# Tuning a helical minibinder against a PadR-family protein

The target is a transcription regulator PadR N-terminal domain-containing protein. Its binding site is a largely helical surface, with a cluster of glutamates at one end and a mix of hydrophobic, polar and basic side chains at the other.

Target sequence: MRLPLLALLARGPAHGYELKQDLEQLLGSAYPQPNVGQIYVTLGRLEKQGLIEGEDVQQSNRPNKKVYHLTESGREALRAWFEEPEDEPRVRDEFFMKLALAPQTGLADQIALINKQRRQYLNTMRNLSKLAAAENRDNRVAQLLIEGAMLHLQADLDWLERCQEELEELE

Starting minibinder, 77 residues: SEIKRIVRKKHKQFREVREKYRRGEISFEEAIRQLEQVYAEFLREAKRLPPSPEVAKWVKRFSDDFVFSILEVEALH

Co-folded model of the target and the binder:
């Protein structure tokens, strides 16, 4: 979350509510919406780190609002972030941990865990398919983001199928 | 076991139908029809086995697998 907030501030100063709205628009409806409190906690941390600065701006008939701007250190952090390729594939460590630990506890059946997870992924896939069909064709970035999410979910579903096959072989 | 062999064979057939649909080789309606045919064949083959708790377990599990195969095609439609 920190890098998107820095990037939005690279466009110019903004207060927290504007950043929330801009972040929601950037992330779209297919992405988890940020909690307001999480945004302000993050802004506080970025300010303590010297990456942004907040200024109170006086307003007639209202309490002062805090307007943030990017510092030079913040701008340099953004440049470094853009220069560094992402170097780790995603790992499904939470679900994989459930699957690995279930036989140790006796509290959950592995096939039932797979089926619960499969149902969730298929529900998400259906929702993404509807979003893709409804998305403005001129918004090419949003189309690519939805397509990427669907490709990853398909890989997840294929992986669950492989998990079920291997576990059933062992039974 | 014989029921496990049948289940594995029918899972492969489900995957083949889904792949045909993904590649656009068959329509949505044809994909559903073929999945239903695979499931019907599974039920006939399983019925020929002596009844047992083991066979009942796998039959129940495979009925869930059929529902998921339908849902997978529907999610792409």
């Amino acid at each position: 979350m920190r890098l998107p907030l820095l990037a939005l501030l690279a466009r110019g100063p903004a207060h927290g509510y504007e950043l929330k709205q801009d972040l929601e628009q950037l992330l779209g409806s297919a992405y988890p919406q940020p909690n307001v409190g999480q945004i302000y906690v993050t802004l506080g941390r970025l300010e303590k780190q010297g990456l942004i600065e907040g200024e109170d701006v006086q307003q007639s008939n209202r309490p002062n609002k805090k307007v943030y701007h990017l510092t030079e250190s913040g701008r340099e952090a953004l440049r470094a972030w853009f220069e560094e390729p992402e170097d780790e594939p995603r790992v499904r460590d939470e679900f994989f941990m459930k699957l690995a630990l279930a036989p140790q506890t006796g509290l959950a059946d592995q096939i039932a865990l797979i089926n619960k997870q499969r149902r969730q992924y298929l529900n998400t896939m259906r929702n993404l398919s509807k979003l893709a069909a409804a998305e403005n064709r001129d918004n090419r970035v949003a189309q690519l983001l939805i397509e990427g999410a669907m490709l990853h979910l398909q890989a997840d579903l294929d992986w669950l199928e492989r998990c079920q096959e291997e576990l059933e072989e062992l039974e | 076991s014989e029921i496990k062999r049948i289940v594995r064979k029918k899972h492969k057939q489900f995957r083949e139908v889904r792949e045909k649909y993904r590649r656009g080789e068959i329509s949505f309606e044809e994909a559903i029809r073929q999945l239903e045919q695979v499931y019907a064949e599974f039920l006939r083959e399983a019925k020929r086995l002596p009844p047992s708790p083991e066979v009942a377990k796998w039959v129940k599990r495979f009925s869930d697998d059929f529902v998921f195969s339908i849902l997978e095609v529907e999610a792409l439609h």

Every structure and binding outcome here is a computational estimate, and none has been measured.

In the starting model, binder helix 1 offers R8, R15 and R18 to the target's glutamates. Helix 3 meets the same cluster with K57 and R61, then runs along the site to place F68 and E72 against target L122. Each candidate makes one mutation in the running best, which is initially this design.

## Helix 3 and the scaffold

F68Y, in binder helix 3, is predicted to weaken binding greatly. The original phenylalanine rests against target N115, R118, R119 and L122, whereas the tyrosine variant cannot be placed reliably on the target. The extra hydroxyl may be hard to accommodate there, though that is only an inference. F68 stays.

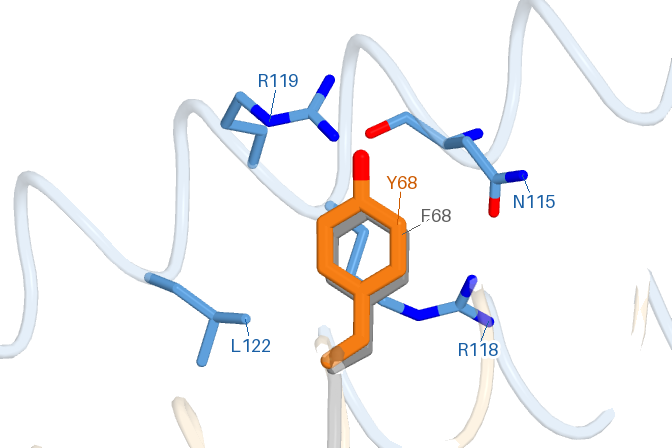
F68Y laid onto the earlier pose, with the old side chain gray, the new one orange, and target N115, R118, R119 and L122 blue. Throughout, dashed lines are the polar contacts of just the one model drawn; only those that persist from model to model count as bonds in the text.

V38I, in helix 2, leaves predicted affinity about the same. Neither side chain makes lasting contact with the target, and a lost contact between binder W58 and target E171 has little apparent cost. The mutation is not kept.

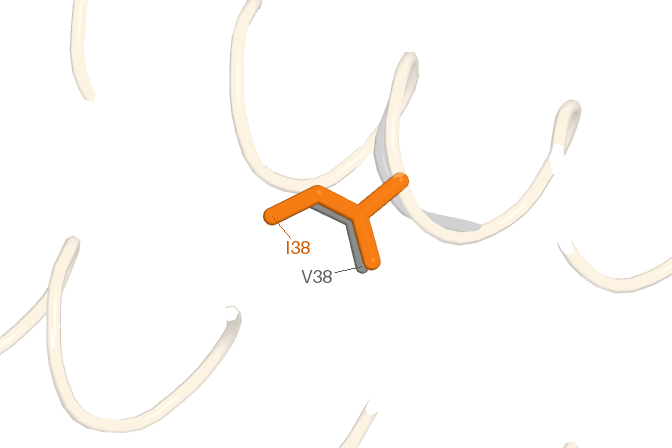
V38I, with no target residue near enough to draw.

D64F, in helix 3, is predicted to be severely damaging. The aspartate only grazes target N115, yet replacing it with a bulky hydrophobic ring leaves no trustworthy model of the complex. So light a contact does not explain the loss, and the starting design stands.

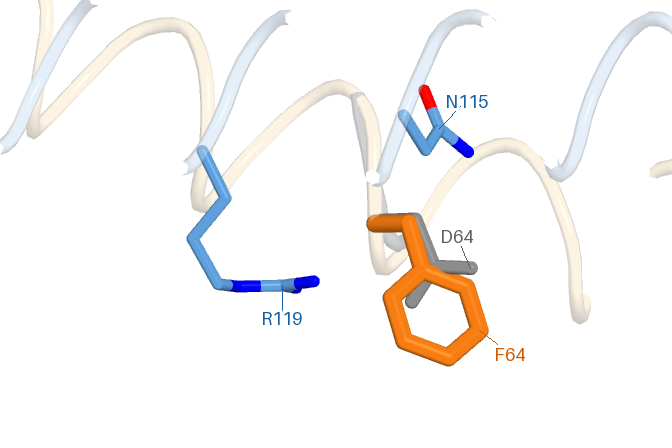
D64F laid onto the earlier pose, beside target N115 and R119.

E36K, in helix 2, is predicted to strengthen binding and gives a new running best. Neither residue steadily touches the target, and binder K4 loses a hydrogen bond to the backbone of target E169, so contacts do not account for the gain. A more positive binder may simply suit this glutamate-rich site.

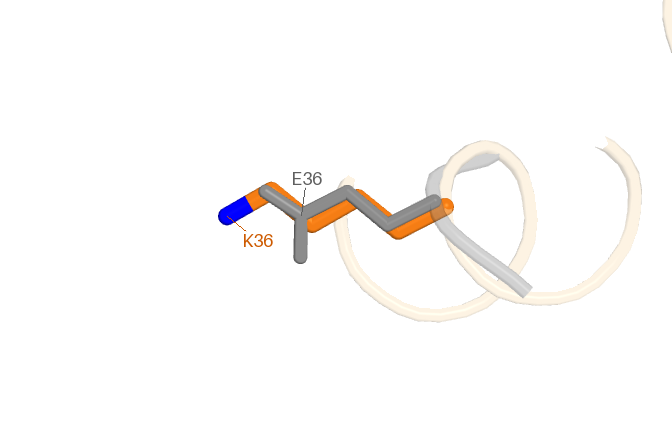
E36K, with no target residue within drawing range.

## Along the acidic patch and beyond

With H11R, in helix 1, predicted affinity increases. The histidine merely brushes target Q164 and E168, while the longer, positively charged arginine forms a salt bridge with E168. That pairing appears to outweigh the contacts lost from binder K4 and W58 to target E171, and from binder R61 to target I111. H11R joins E36K in the running best.

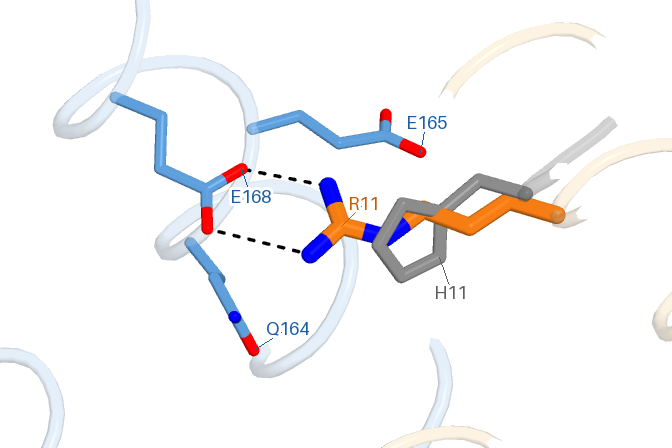
H11R beside target Q164, E165 and E168.

R18F, farther along helix 1, is predicted to weaken binding sharply. The arginine's salt bridge with target E161 gives way to a glancing contact with Q154, and binder R22 also loses its contact with that glutamine. An uncharged ring cannot replace the ion pair, and R18 is retained.

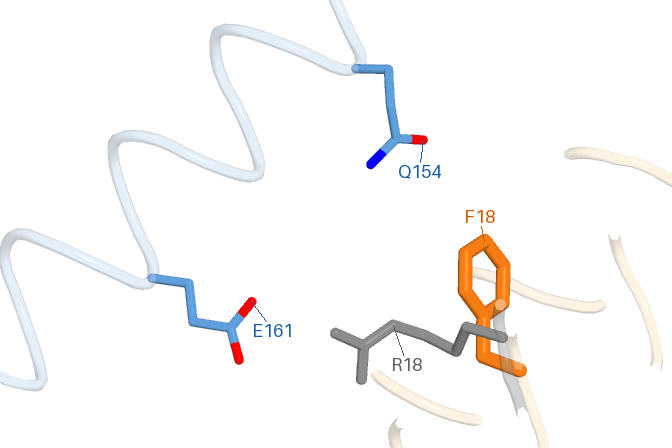
R18F with target Q154 and E161.

I70V, in helix 3, is predicted to be tolerated, with no clear change. Neither residue engages the target consistently, so removing one carbon probably matters little to the interface. The running best keeps isoleucine.

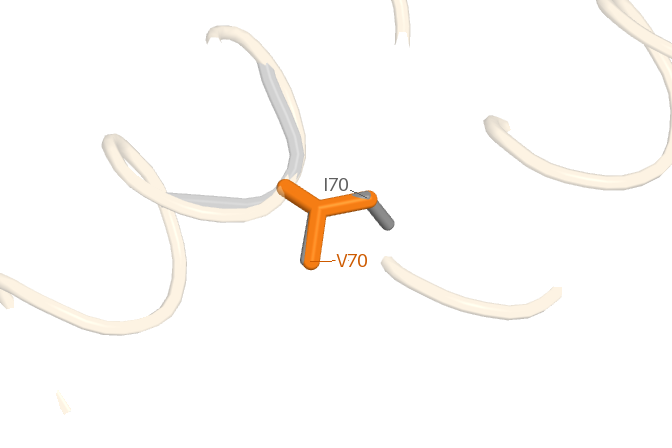
I70V, with no target residue close enough to show.

Predicted affinity decreases with R22L, in helix 1. Arginine lies against target Q154, but the shorter leucine finds no steady partner. Reach may be what matters here, since the original contact is not a salt bridge. The candidate is dropped.

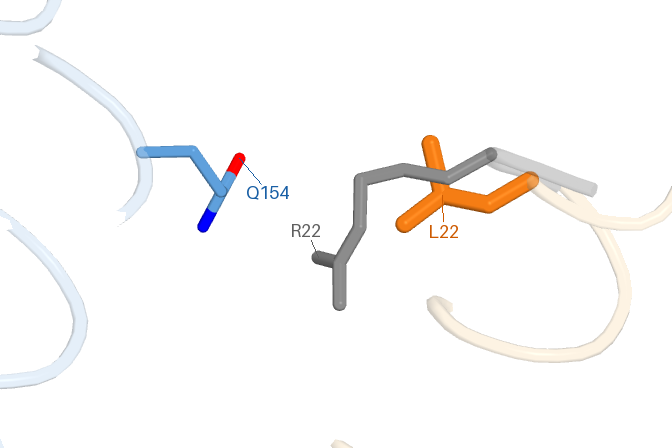
R22L near target Q154.

R18Q is predicted to weaken binding and is also set aside. Glutamine is polar but neutral, and it loses the salt bridge to target E161 without forming another lasting contact. Together with R18F, this suggests that the position needs arginine's charge and length, with a polar substitute costing less than an aromatic one.

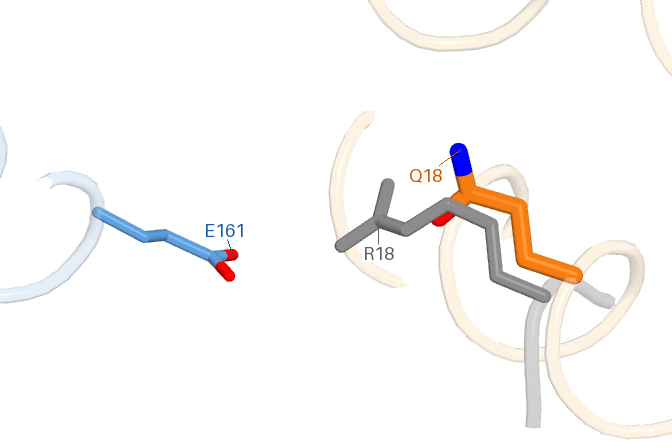
R18Q near target E161.

## The contact face of helix 3

E72V is predicted to be very damaging, so the glutamate stays. Valine still touches target L122, as glutamate does, but binder R22 loses target Q154, and binder L76 loses the contact it has with target M125 in the running best. A short, beta-branched residue is a poor helix former and may disturb the packing around it.

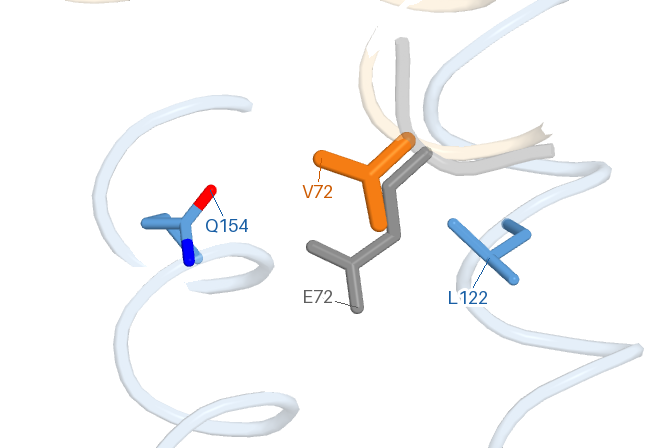
E72V with target L122 and Q154.

E72Y is predicted to be advantageous and enters the running best. Tyrosine keeps the contact with target L122, extends to M125, Q154 and L157, and hydrogen bonds to Q154, although binder R22 no longer rests on that residue. Comparison with valine suggests that hydrophobicity alone is insufficient. This patch seems to suit a broad ring with a polar tip.

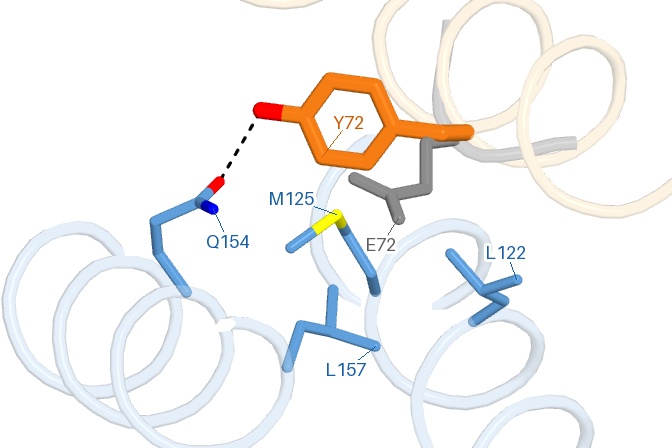
E72Y among target L122, M125, Q154 and L157.

R61M brings a large decrease in predicted affinity. Methionine lies against target E168 but cannot reproduce arginine's salt bridges to E168 and E171. Elsewhere, binder F68 loses target N115 and R119, while binder R18 and E19 approach like charges on target R118 and D158, respectively. Binder R22 regains target Q154, apparently to little benefit, and R61 is kept.

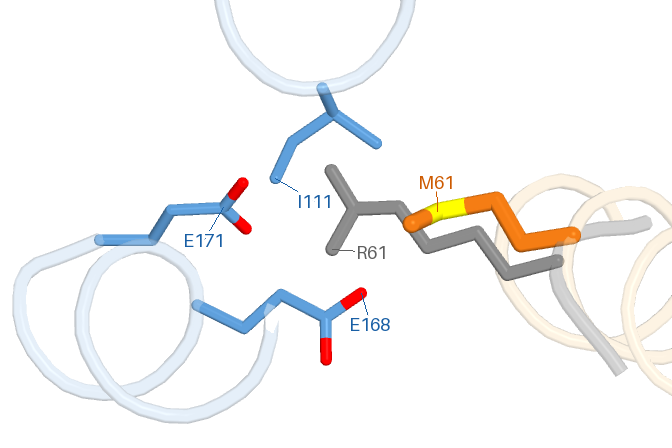
R61M beside target I111, E168 and E171.

D65Y is predicted to weaken binding. Aspartate hardly reaches target Q164, whereas tyrosine presses against R118 and E161 and hydrogen bonds to the latter. Binder R61, F68 and L71 gain contacts too. However, binder R18 loses its salt bridge to target E161, and F68 loses target N115 and R119. The ring seems to displace more valuable interactions than it adds, and it is not adopted.

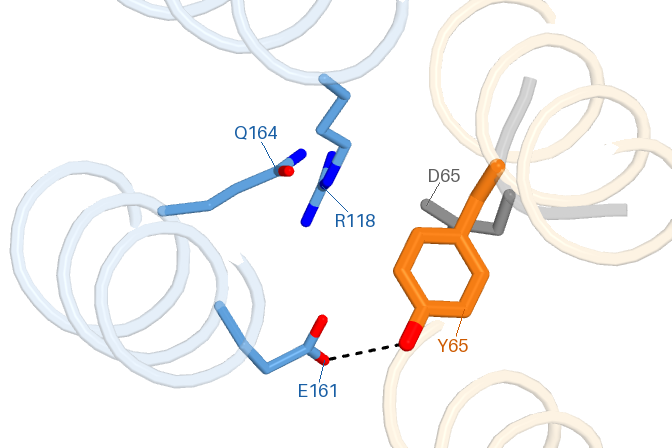
D65Y with target R118, E161 and Q164.

L76Y, near the end of helix 3, lowers predicted affinity. Tyrosine preserves leucine's contact with target M125, reaches M150 and hydrogen bonds to Q154, but binder Y72 loses its own contact with M125. The two tyrosines may be competing for one patch. L76 remains.

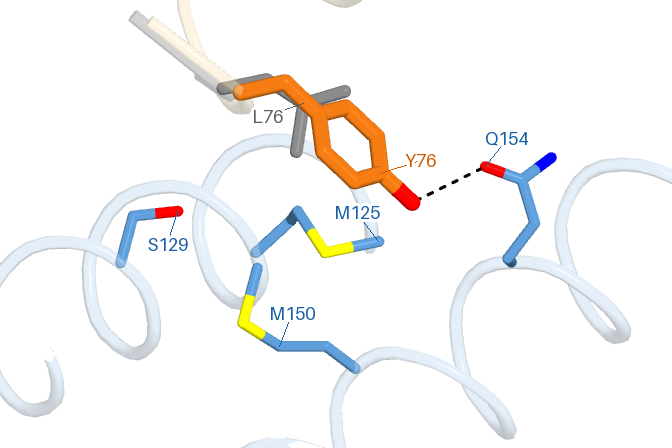
L76Y with target M125, S129, M150 and Q154.

F68I is predicted to be tolerated, leaving binding about level. Isoleucine loses target N115 but holds R118, R119 and L122. Target R119 also gains a salt bridge from binder D64 and a contact from V67, while binder R18 comes close to the like charge of target R118. These changes may cancel, suggesting that position 68 can manage without a ring. The running best retains phenylalanine.

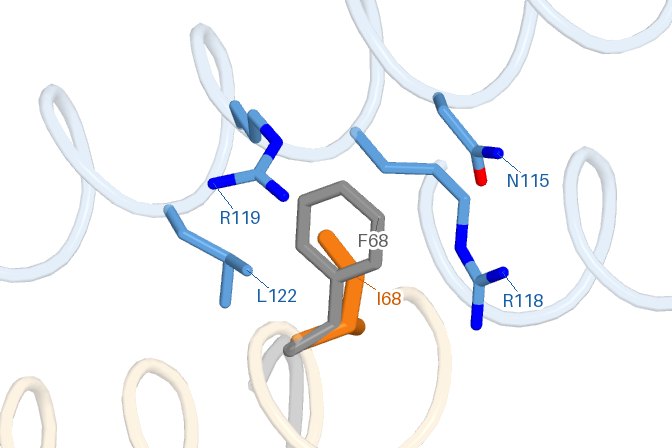
F68I against target N115, R118, R119 and L122.

R61Y is predicted to weaken binding substantially and is discarded. Tyrosine trades the salt bridges with target E168 and E171 for a hydrogen bond to D109 and contact with I111. Binder D65 gains a salt bridge to target R118, and binder F68 picks up target L157 while losing N115 and R119. The new contacts seem a poor exchange for the charged anchor.

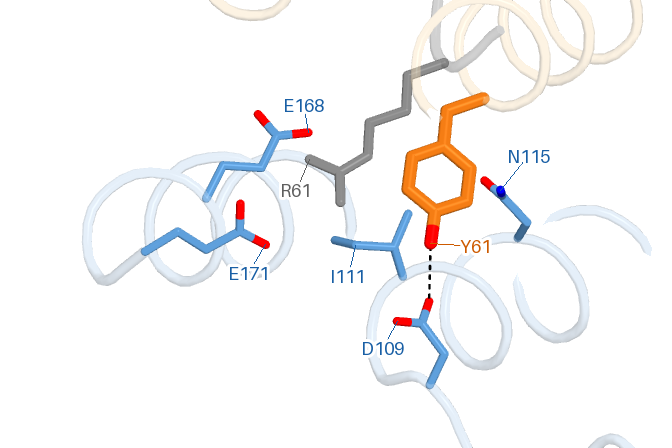
R61Y with target D109, I111, N115, E168 and E171.

Predicted affinity falls steeply with R61V, so arginine stays. Valine only skims target E168 and forms neither salt bridge, and binder F68 again exchanges target N115 and R119 for L157. Three differently shaped neutral replacements all disturb F68, suggesting that R61's charge helps position the whole helix.

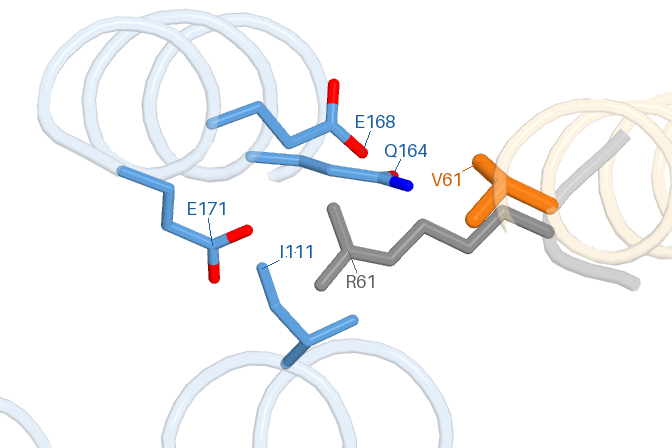
R61V with target I111, Q164, E168 and E171.

D64I is predicted to be highly damaging and is not carried forward. As with D64F, replacing the aspartate that lightly touches target N115 leaves the binding pose uncertain. Both results point to a preference for a polar or acidic residue here, perhaps because target R119 is nearby, but the contacts do not settle the reason.

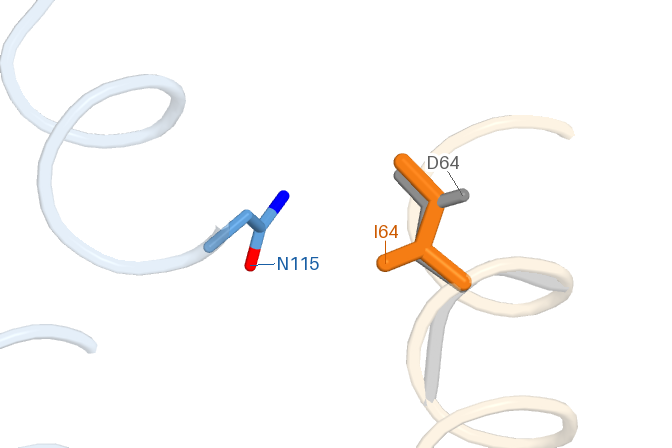
D64I laid onto the earlier pose, beside target N115.

## The whole interface

The overall best design carries E36K, H11R and E72Y. Its interface is modelled with confidence, and it is predicted to bind far more strongly than the starting design.

Final sequence: SEIKRIVRKKRKQFREVREKYRRGEISFEEAIRQLKQVYAEFLREAKRLPPSPEVAKWVKRFSDDFVFSILYVEALH

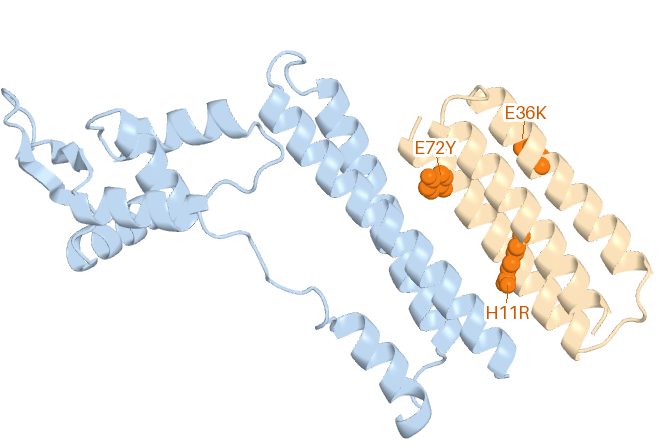
The final complex, with the target pale blue, the binder pale orange, and the side chains changed by H11R, E36K and E72Y as orange spheres.

At the acidic end of the site, the predictions favor long, positively charged side chains. Binder R8 pairs with target E169, R11 with E168, R15 with E161 and E165, R18 with E161, K57 with E171, and R61 with E168 and E171. Binder W58 adds packing against E168, and lysine is favored over glutamate at position 36 even without direct contact.

Around target L122 and M125, they favor well-fitted hydrophobic packing. That means phenylalanine or isoleucine at binder position 68, leucine at 76, and a tyrosine at 72 that also hydrogen bonds to target Q154. Binder A75 sits against target M125 and R126, with a backbone hydrogen bond to S129.

The predictions disfavor neutral replacements for binder R18, R22 and R61, hydrophobic residues at 64, valine at 72, and tyrosine at 65, 68 or 76. Extra contacts alone do not ensure a predicted gain, so a larger side chain is best judged by what its neighbors lose as well as by what it adds.